# Nanobody designs against a Chitinophaga helix-turn-helix protein

The target, a helix-turn-helix protein from Chitinophaga: MTKLFEQAIHDIPQDVRERVSLNFDIIDQISAILQRKGMTQRDLANLMGKRESEISKWMRGTHNFTLSTISAIQKALGEKIIDTPLNFSKAKK

The starting nanobody, numbered sequentially rather than by an antibody scheme: QVQLQESGGGLVQPGGSLRLSCAASGSISSFDNIGWYRQPPGKQREWVATIQDDGTTVYADSVKGRFAISRDNAKNTVYLQMNDLKPEDTAVYYCNAGLGYSESWGQGTQVTVSS

Predicted starting complex, target first:
Amino acid sequence: MTKLFEQAIHDIPQDVRERVSLNFDIIDQISAILQRKGMTQRDLANLMGKRESEISKWMRGTHNFTLSTISAIQKALGEKIIDTPLNFSKAKK
Amino acid sequence: QVQLQESGGGLVQPGGSLRLSCAASGSISSFDNIGWYRQPPGKQREWVATIQDDGTTVYADSVKGRFAISRDNAKNTVYLQMNDLKPEDTAVYYCNAGLGYSESWGQGTQVTVSS
Repeated sequence: MTKLFEQAIHDIPQDVRERVSLNFDIIDQISAILQRKGMTQRDLANLMGKRESEISKWMRGTHNFTLSTISAIQKALGEKIIDTPLNFSKAKK
Repeated sequence: QVQLQESGGGLVQPGGSLRLSCAASGSISSFDNIGWYRQPPGKQREWVATIQDDGTTVYADSVKGRFAISRDNAKNTVYLQMNDLKPEDTAVYYCNAGLGYSESWGQGTQVTVSS
């Protein structure tokens, strides 16, 4: 019991795991939009006035997106990447 | 959902110019951005230019300095002025407008640049 409790103290908190999962979901959404539009990561970098290496870092799966960065990407691509659960049933229409 | 219709394509000699138009069924001032894309023969579609809601224009490297995107909100129309055209600019050109989770594509207009 004591060893399991001590191991649980070192476990990654659920809120951190959920944040990382959301980061991967955001990356997947961005990738899907780029593929549908026929855009490369270089094209996205040009569109946003950033270096291609910065886009590449976002897409590696460990980047912690800020809402400001997500908003800028949404504006650049003209599509939403994230929304809240209450809005998803309304957005399907 | 907005509908988009491209026009203005045609056959042109290298070095020539064309102006494409994209007419929208609704007000274009409400879109997050409007862009031009092209699909060369046998290739995948590629991005050409975007005009953002604040009027900012951005171009793919291959067209910078030769193409200019603009809009006329009164006519609900976006334009692509293409100058100094090259054979590699030959493609079907599409306009795209995004609003929220949805986007609209036009049917496309053919541009052919050949000597």

All structures and outcomes here are computed predictions, and none has been tested by experiment.

## G98->V

How does a design with G98->V in the binder's CDR3 compare with the template, which for now is the starting nanobody?

It is predicted to do about as well, so the template stays. Glycine only grazes the target's loop residue G78, while valine has a side chain to rest against it. Elsewhere, the binder's W47 gains contact with the target's N46, and the binder's Y101 gains a hydrogen bond to Q74 and contact with E79. However, Y101 loses its bond to the I82 backbone and its packing against D83, and the binder's N96 loses its bond to the target's K37. These gains and losses may simply cancel.

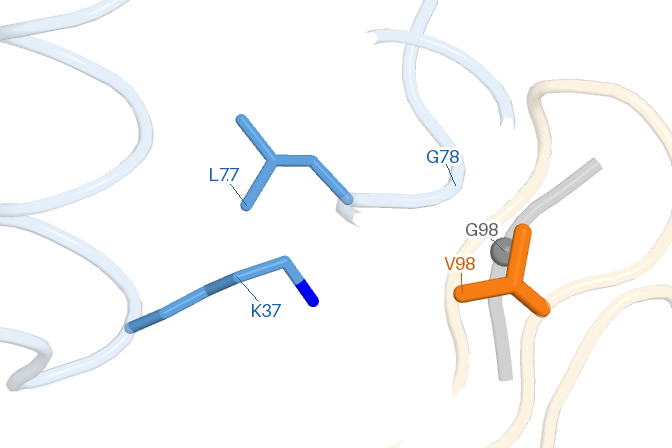
G98->V near the target's K37, L77 and G78, with the old side chain in gray, the new one in orange and target residues in blue. Each close-up shows one of several predicted models, with close polar atoms joined by dashes; the text follows the consensus of the predictions, so the two can differ.

## N33->Q

What effect does N33->Q in CDR1 have on affinity for the target?

Predicted affinity shows no discernible change, and the swap is not kept. The binder's N33 hydrogen-bonds to the backbone of the target's K75 and A76, at the end of a helix. Glutamine carries the same amide one carbon farther out, and here it only brushes K37 and the stretch from K75 to G78. The binder's Y101 also loses its bond to the I82 backbone. A new hydrogen bond from the binder's Q52 to the backbone of the target's L47 may offer some compensation.

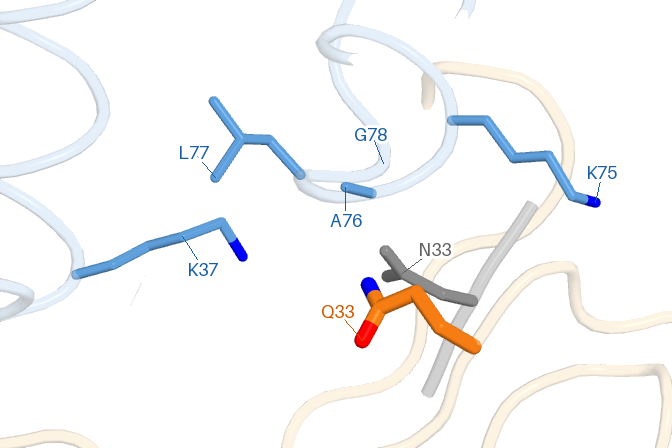
N33->Q with the target's K37, K75, A76, L77 and G78.

## G100->A

Which way does affinity move with G100->A in CDR3?

In the prediction it stays put, and so does the template. The binder's G100 makes a backbone-to-backbone hydrogen bond with the target's K80. Alanine lies against K80 instead, and a backbone bond appears next door, between the binder's L99 and the target's G78. The bond from the binder's Y101 to I82 is lost. The loop seems to accept a methyl group by trading one backbone pairing for another.

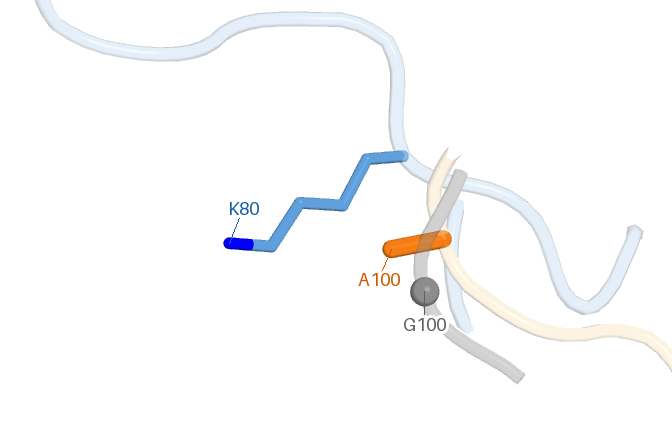
G100->A beside the target's K80.

## V58->A

What happens to binding when the binder carries V58->A in CDR2?

Binding is predicted to improve, and this design becomes the template. Valine sits against N46 and L47 on a target helix, whereas alanine keeps only the L47 contact. The binder's framework residue W47 now reaches N46, and its Y101 loses the bond to the I82 backbone.

The smaller side chain may let this face of the nanobody settle more comfortably against the helix. The W47 contact is unlikely to be the whole explanation, since it also appears with G98->V without any benefit.

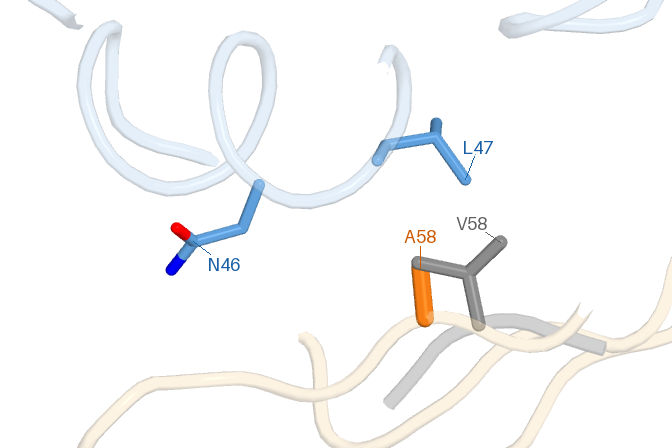
V58->A with the target's N46 and L47.

## Y101->F

How does Y101->F in CDR3 fare against the new template?

It is expected to match the template, which keeps its tyrosine. In that template, the binder's Y101 both leans on and hydrogen-bonds to the target's K80. Phenylalanine lacks the hydroxyl and makes no such bond, but its ring spreads across K80, I81, I82, D83 and F88. The binder's Y37 and W105 also gain contact with the target's M39 and K37, respectively. The hydroxyl therefore looks dispensable, perhaps because broader packing makes up for it.

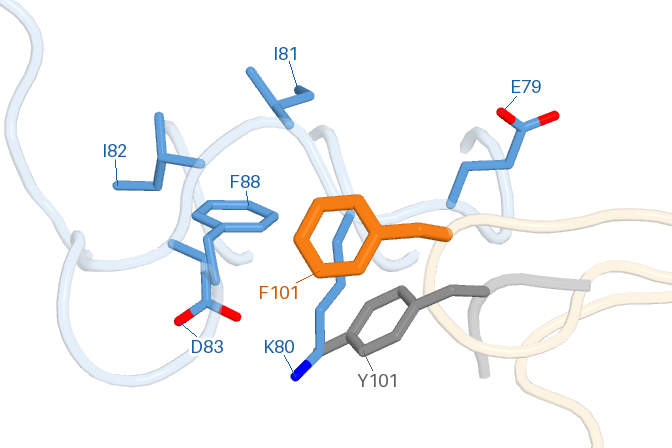
Y101->F among the target's E79, K80, I81, I82, D83 and F88.

## Q52->W

What does Q52->W in CDR2 do to affinity?

Predicted affinity falls sharply, and the swap is dropped. The binder's Q52 makes only light contact with the target's L47, K75 and A76. With tryptophan, the complex has no reliably predicted arrangement, so there are no new contacts to read. One possibility is that the large, rigid indole cannot fit between these helical residues without disturbing the rest of the interface.

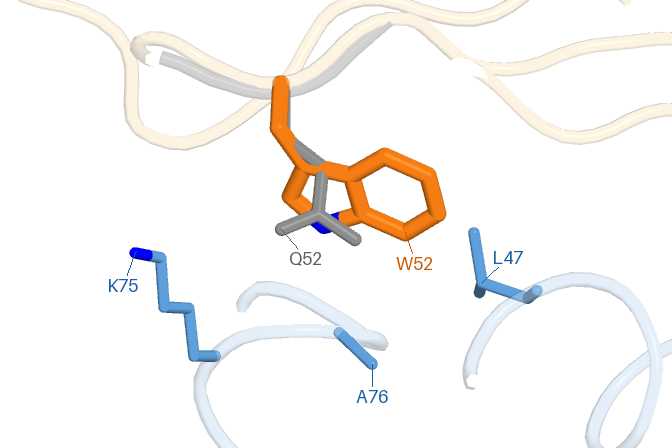
Q52->W laid onto the template's pose, with the target's L47, K75 and A76.

## Y59->Q

In which direction does Y59->Q in CDR2 shift affinity?

The computed affinity goes neither up nor down, so the template is unchanged. The binder's Y59 lies at the fringe of the interface, just skimming the target's N46, and glutamine does the same. The aromatic ring apparently contributes little that a flexible polar side chain cannot.

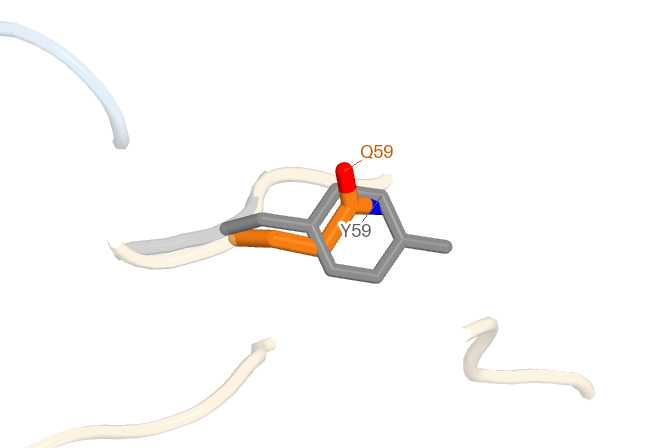
Y59->Q, with no target residue near enough to be drawn.

## Y59->E

What becomes of binding with Y59->E at the same position?

Predicted binding stays level, and the template again keeps Y59. Like tyrosine, glutamate has only a glancing contact with the target's N46, and its charge finds no partner. With aromatic, neutral polar and acidic residues all faring alike, this side chain probably plays little part in recognition.

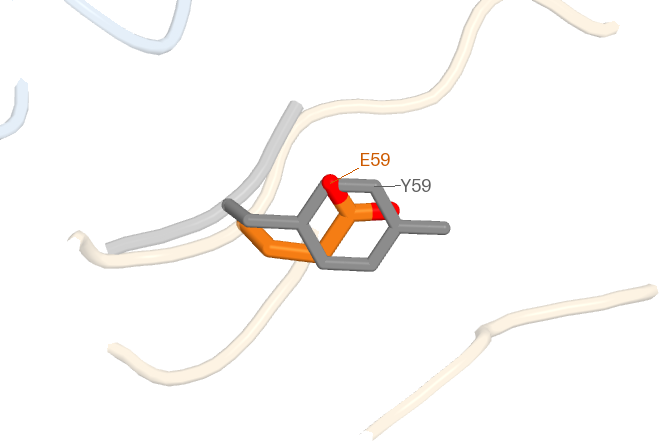
Y59->E, with no target residue within drawing range.

## Y101->D

How does a design with Y101->D in CDR3 measure up to the template?

It is predicted to underperform and is set aside. Tyrosine supplies packing and a hydrogen bond at the target's K80, while the aspartate design cannot be placed on the target with confidence. An acid might seem a natural partner for lysine, but aspartate is short, gives up the ring's surface and brings negative charge toward the target's E79 and D83. Since phenylalanine is tolerated, the missing ring is a likelier cause than the missing hydroxyl.

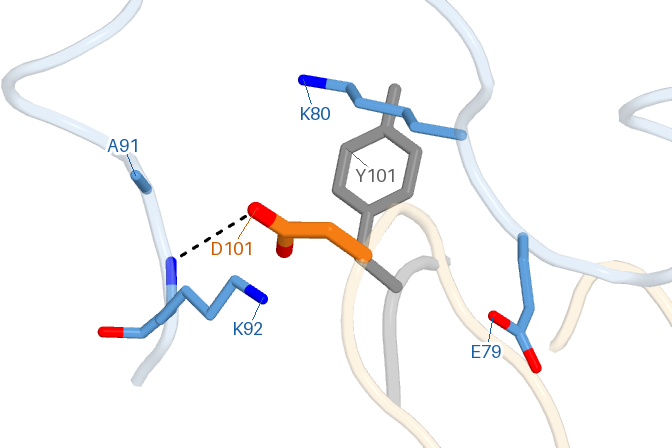
Y101->D with the target's E79, K80, A91 and K92.

## N33->Q with A58 in place

What effect does N33->Q in CDR1 have on affinity now that the template carries A58?

Predicted affinity increases, and this design becomes the template. The binder again gives up the bonds from N33 to the backbone of the target's K75 and A76. This time, though, glutamine hydrogen-bonds to the L77 backbone and nestles against L77 and G78. The binder's L99 also gains a backbone-to-backbone bond with G78.

The same swap is neutral on the starting nanobody, which differs only at position 58. Alanine there may allow a seating in which the longer amide finds a partner, so a neutral swap can be worth revisiting after another change.

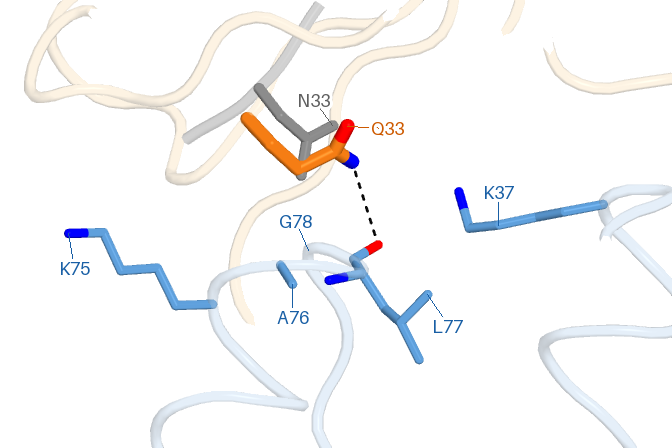
N33->Q in the A58 design, with the target's K37, K75, A76, L77 and G78.

## Q52->F

Which way does affinity go with Q52->F in CDR2?

The prediction leaves it about where it is, and the template keeps Q52. Glutamine lightly touches the target's L47, K75 and A76, whereas phenylalanine makes firmer contact with L47 and A76. Those nonpolar side chains suit a phenyl ring, yet the added contact brings no clear gain. It does suggest that some aromatic bulk can fit here.

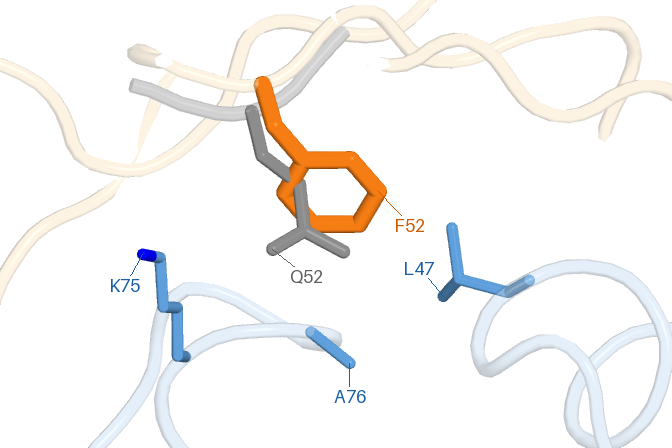
Q52->F with the target's L47, K75 and A76.

## L99->R

What happens to binding when CDR3 carries L99->R?

Binding is expected to improve, and the swap joins A58 and Q33 in the template. Leucine and arginine make the same backbone-to-backbone hydrogen bond with the target's G78, so the contacts do not explain the gain. Arginine may suit an exposed position better, or its charge may favor the nearby acidic E79 of the target, but no salt bridge is seen.

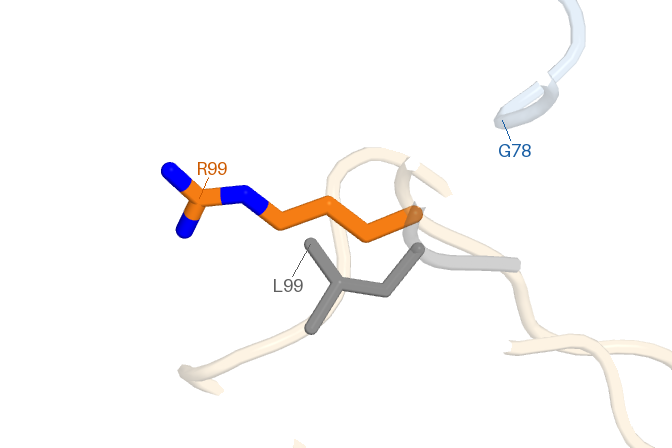
L99->R beside the target's G78.

## Q52->Y

How does Q52->Y in CDR2 compare with this template?

It is predicted to do far worse and is not kept. The binder's Q52 just brushes the target's L47 and K75, and with tyrosine no dependable pose emerges. Tyrosine and tryptophan both extend farther than the tolerated phenylalanine, and both carry a polar group, so a tight space or an unsatisfied hydrogen-bond donor could be responsible. This inference is tentative, because each of the three swaps is made on a different template.

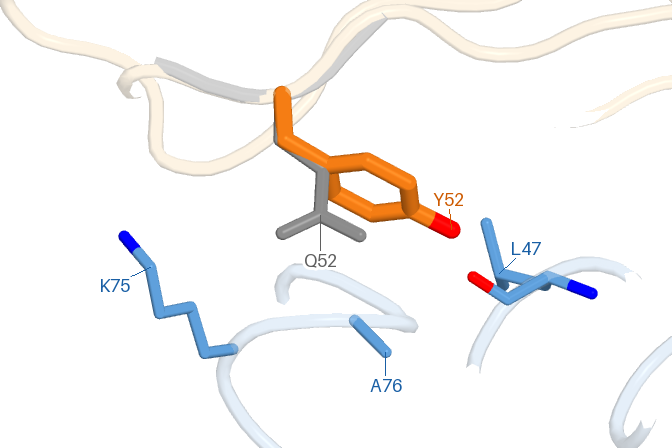
Q52->Y laid onto the template's pose, with the target's L47, K75 and A76.

## Y101->Q

How does Y101->Q in CDR3 affect affinity?

Predicted affinity drops steeply, so tyrosine stays. In this template the binder's Y101 lies across the target's K80, D83 and A91 and hydrogen-bonds to D83. Glutamine keeps only faint contact with K80 and D83, and the binder's Y37 loses touch with the target's M39.

Because glutamine is neutral, charge repulsion cannot account for both this loss and the one with aspartate. The simplest reading of all three swaps here is that this patch needs the broad surface of an aromatic ring.

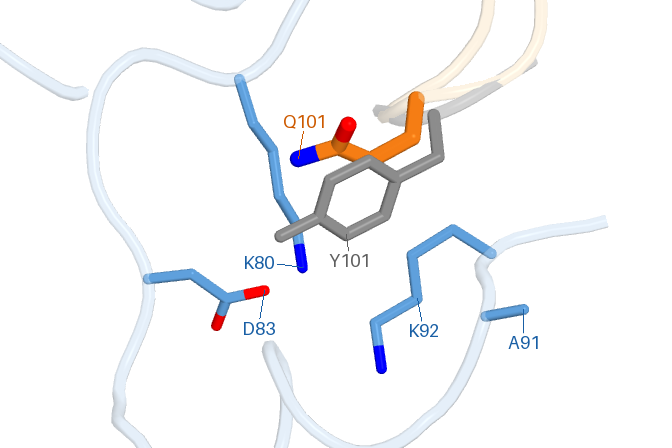
Y101->Q with the target's K80, D83, A91 and K92.

## S102->N

Where does affinity move with S102->N in CDR3?

It is predicted to hold steady, and the template remains as it is. Serine and asparagine each make only marginal contact with the target's G78, and the larger amide adds no hydrogen bond. Although it sits next to the binder's sensitive Y101, this position appears to be peripheral.

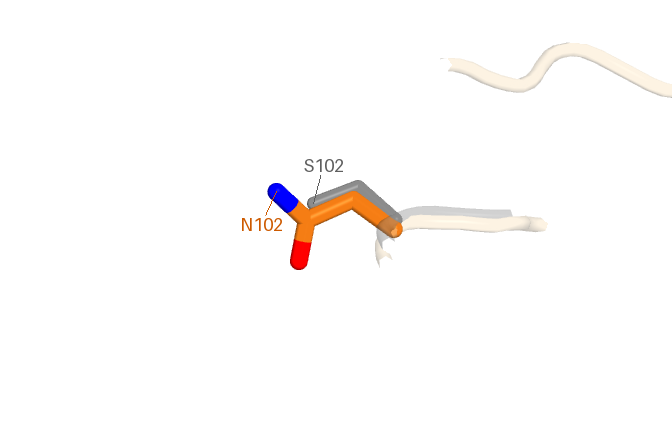
S102->N, with no target residue close enough to show.

## D32->Q

What happens to binding with D32->Q in CDR1?

Predicted binding deteriorates, and the swap is rejected. The binder's D32 rests against the target's K75, while glutamine only hovers near Q74, K75, G78 and E79. The binder's D54 gains a salt bridge with K75, but the design still falls short. A short acidic side chain may suit the surroundings of this lysine better than a longer neutral one, even though D32 itself forms no salt bridge.

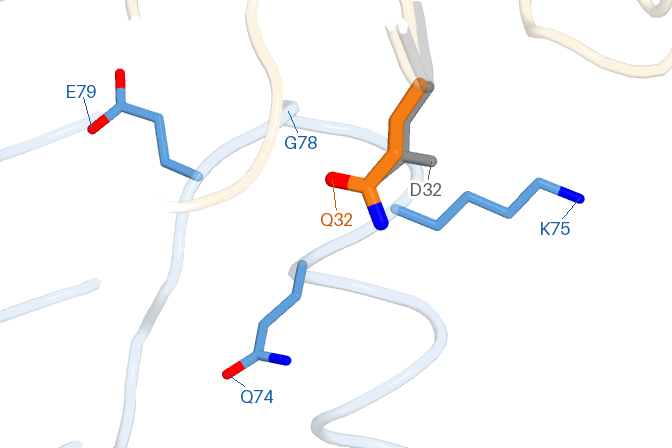
D32->Q with the target's Q74, K75, G78 and E79.

## The resulting nanobody

The best design carries V58->A, N33->Q and L99->R, and is predicted to bind far better than the starting nanobody, with a confidently modelled interface.

Its sequence: QVQLQESGGGLVQPGGSLRLSCAASGSISSFDQIGWYRQPPGKQREWVATIQDDGTTAYADSVKGRFAISRDNAKNTVYLQMNDLKPEDTAVYYCNAGRGYSESWGQGTQVTVSS

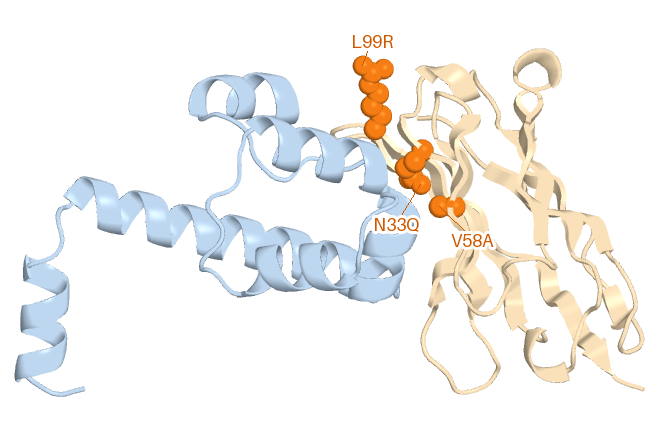
The whole final complex, with the target in pale blue, the binder in pale orange and the side chains that differ from the start as orange spheres.

## What does this target want from a binder?

Along the target's loop from G78 to D83, the predictions favor backbone pairing and an aromatic ring. The binder's R99 and G100 bond to the backbone of G78 and K80, while its Y101 covers K80, D83 and A91. Phenylalanine also serves at 101, and arginine does better than leucine at 99 for reasons the contacts leave open.

Against the target's helices, they favor a small residue at binder position 58, next to L47. With alanine there, they prefer glutamine at 33, which rests on L77 in the final model. Aspartate at 32, beside K75, is worth keeping.

Other modelled contacts are never tested by a swap. The binder's Y37, W47 and T50 together cover the target's K37, M39, D43, N46 and L47, while its R45 and N96 hydrogen-bond to the R36 backbone and K37, respectively. Binder acids meet the target's basic residues, pairing D53 with K75, D61 with R42, and E103 with R36 and K37, although E103 also lies near the like-charged E79.

The predictions argue against aspartate or glutamine at binder position 101, tryptophan or tyrosine at 52, and glutamine at 32. The swaps tried at 59, 98, 100 and 102 make little predicted difference, as does phenylalanine at 52, so added contact alone is a poor guide to a better design.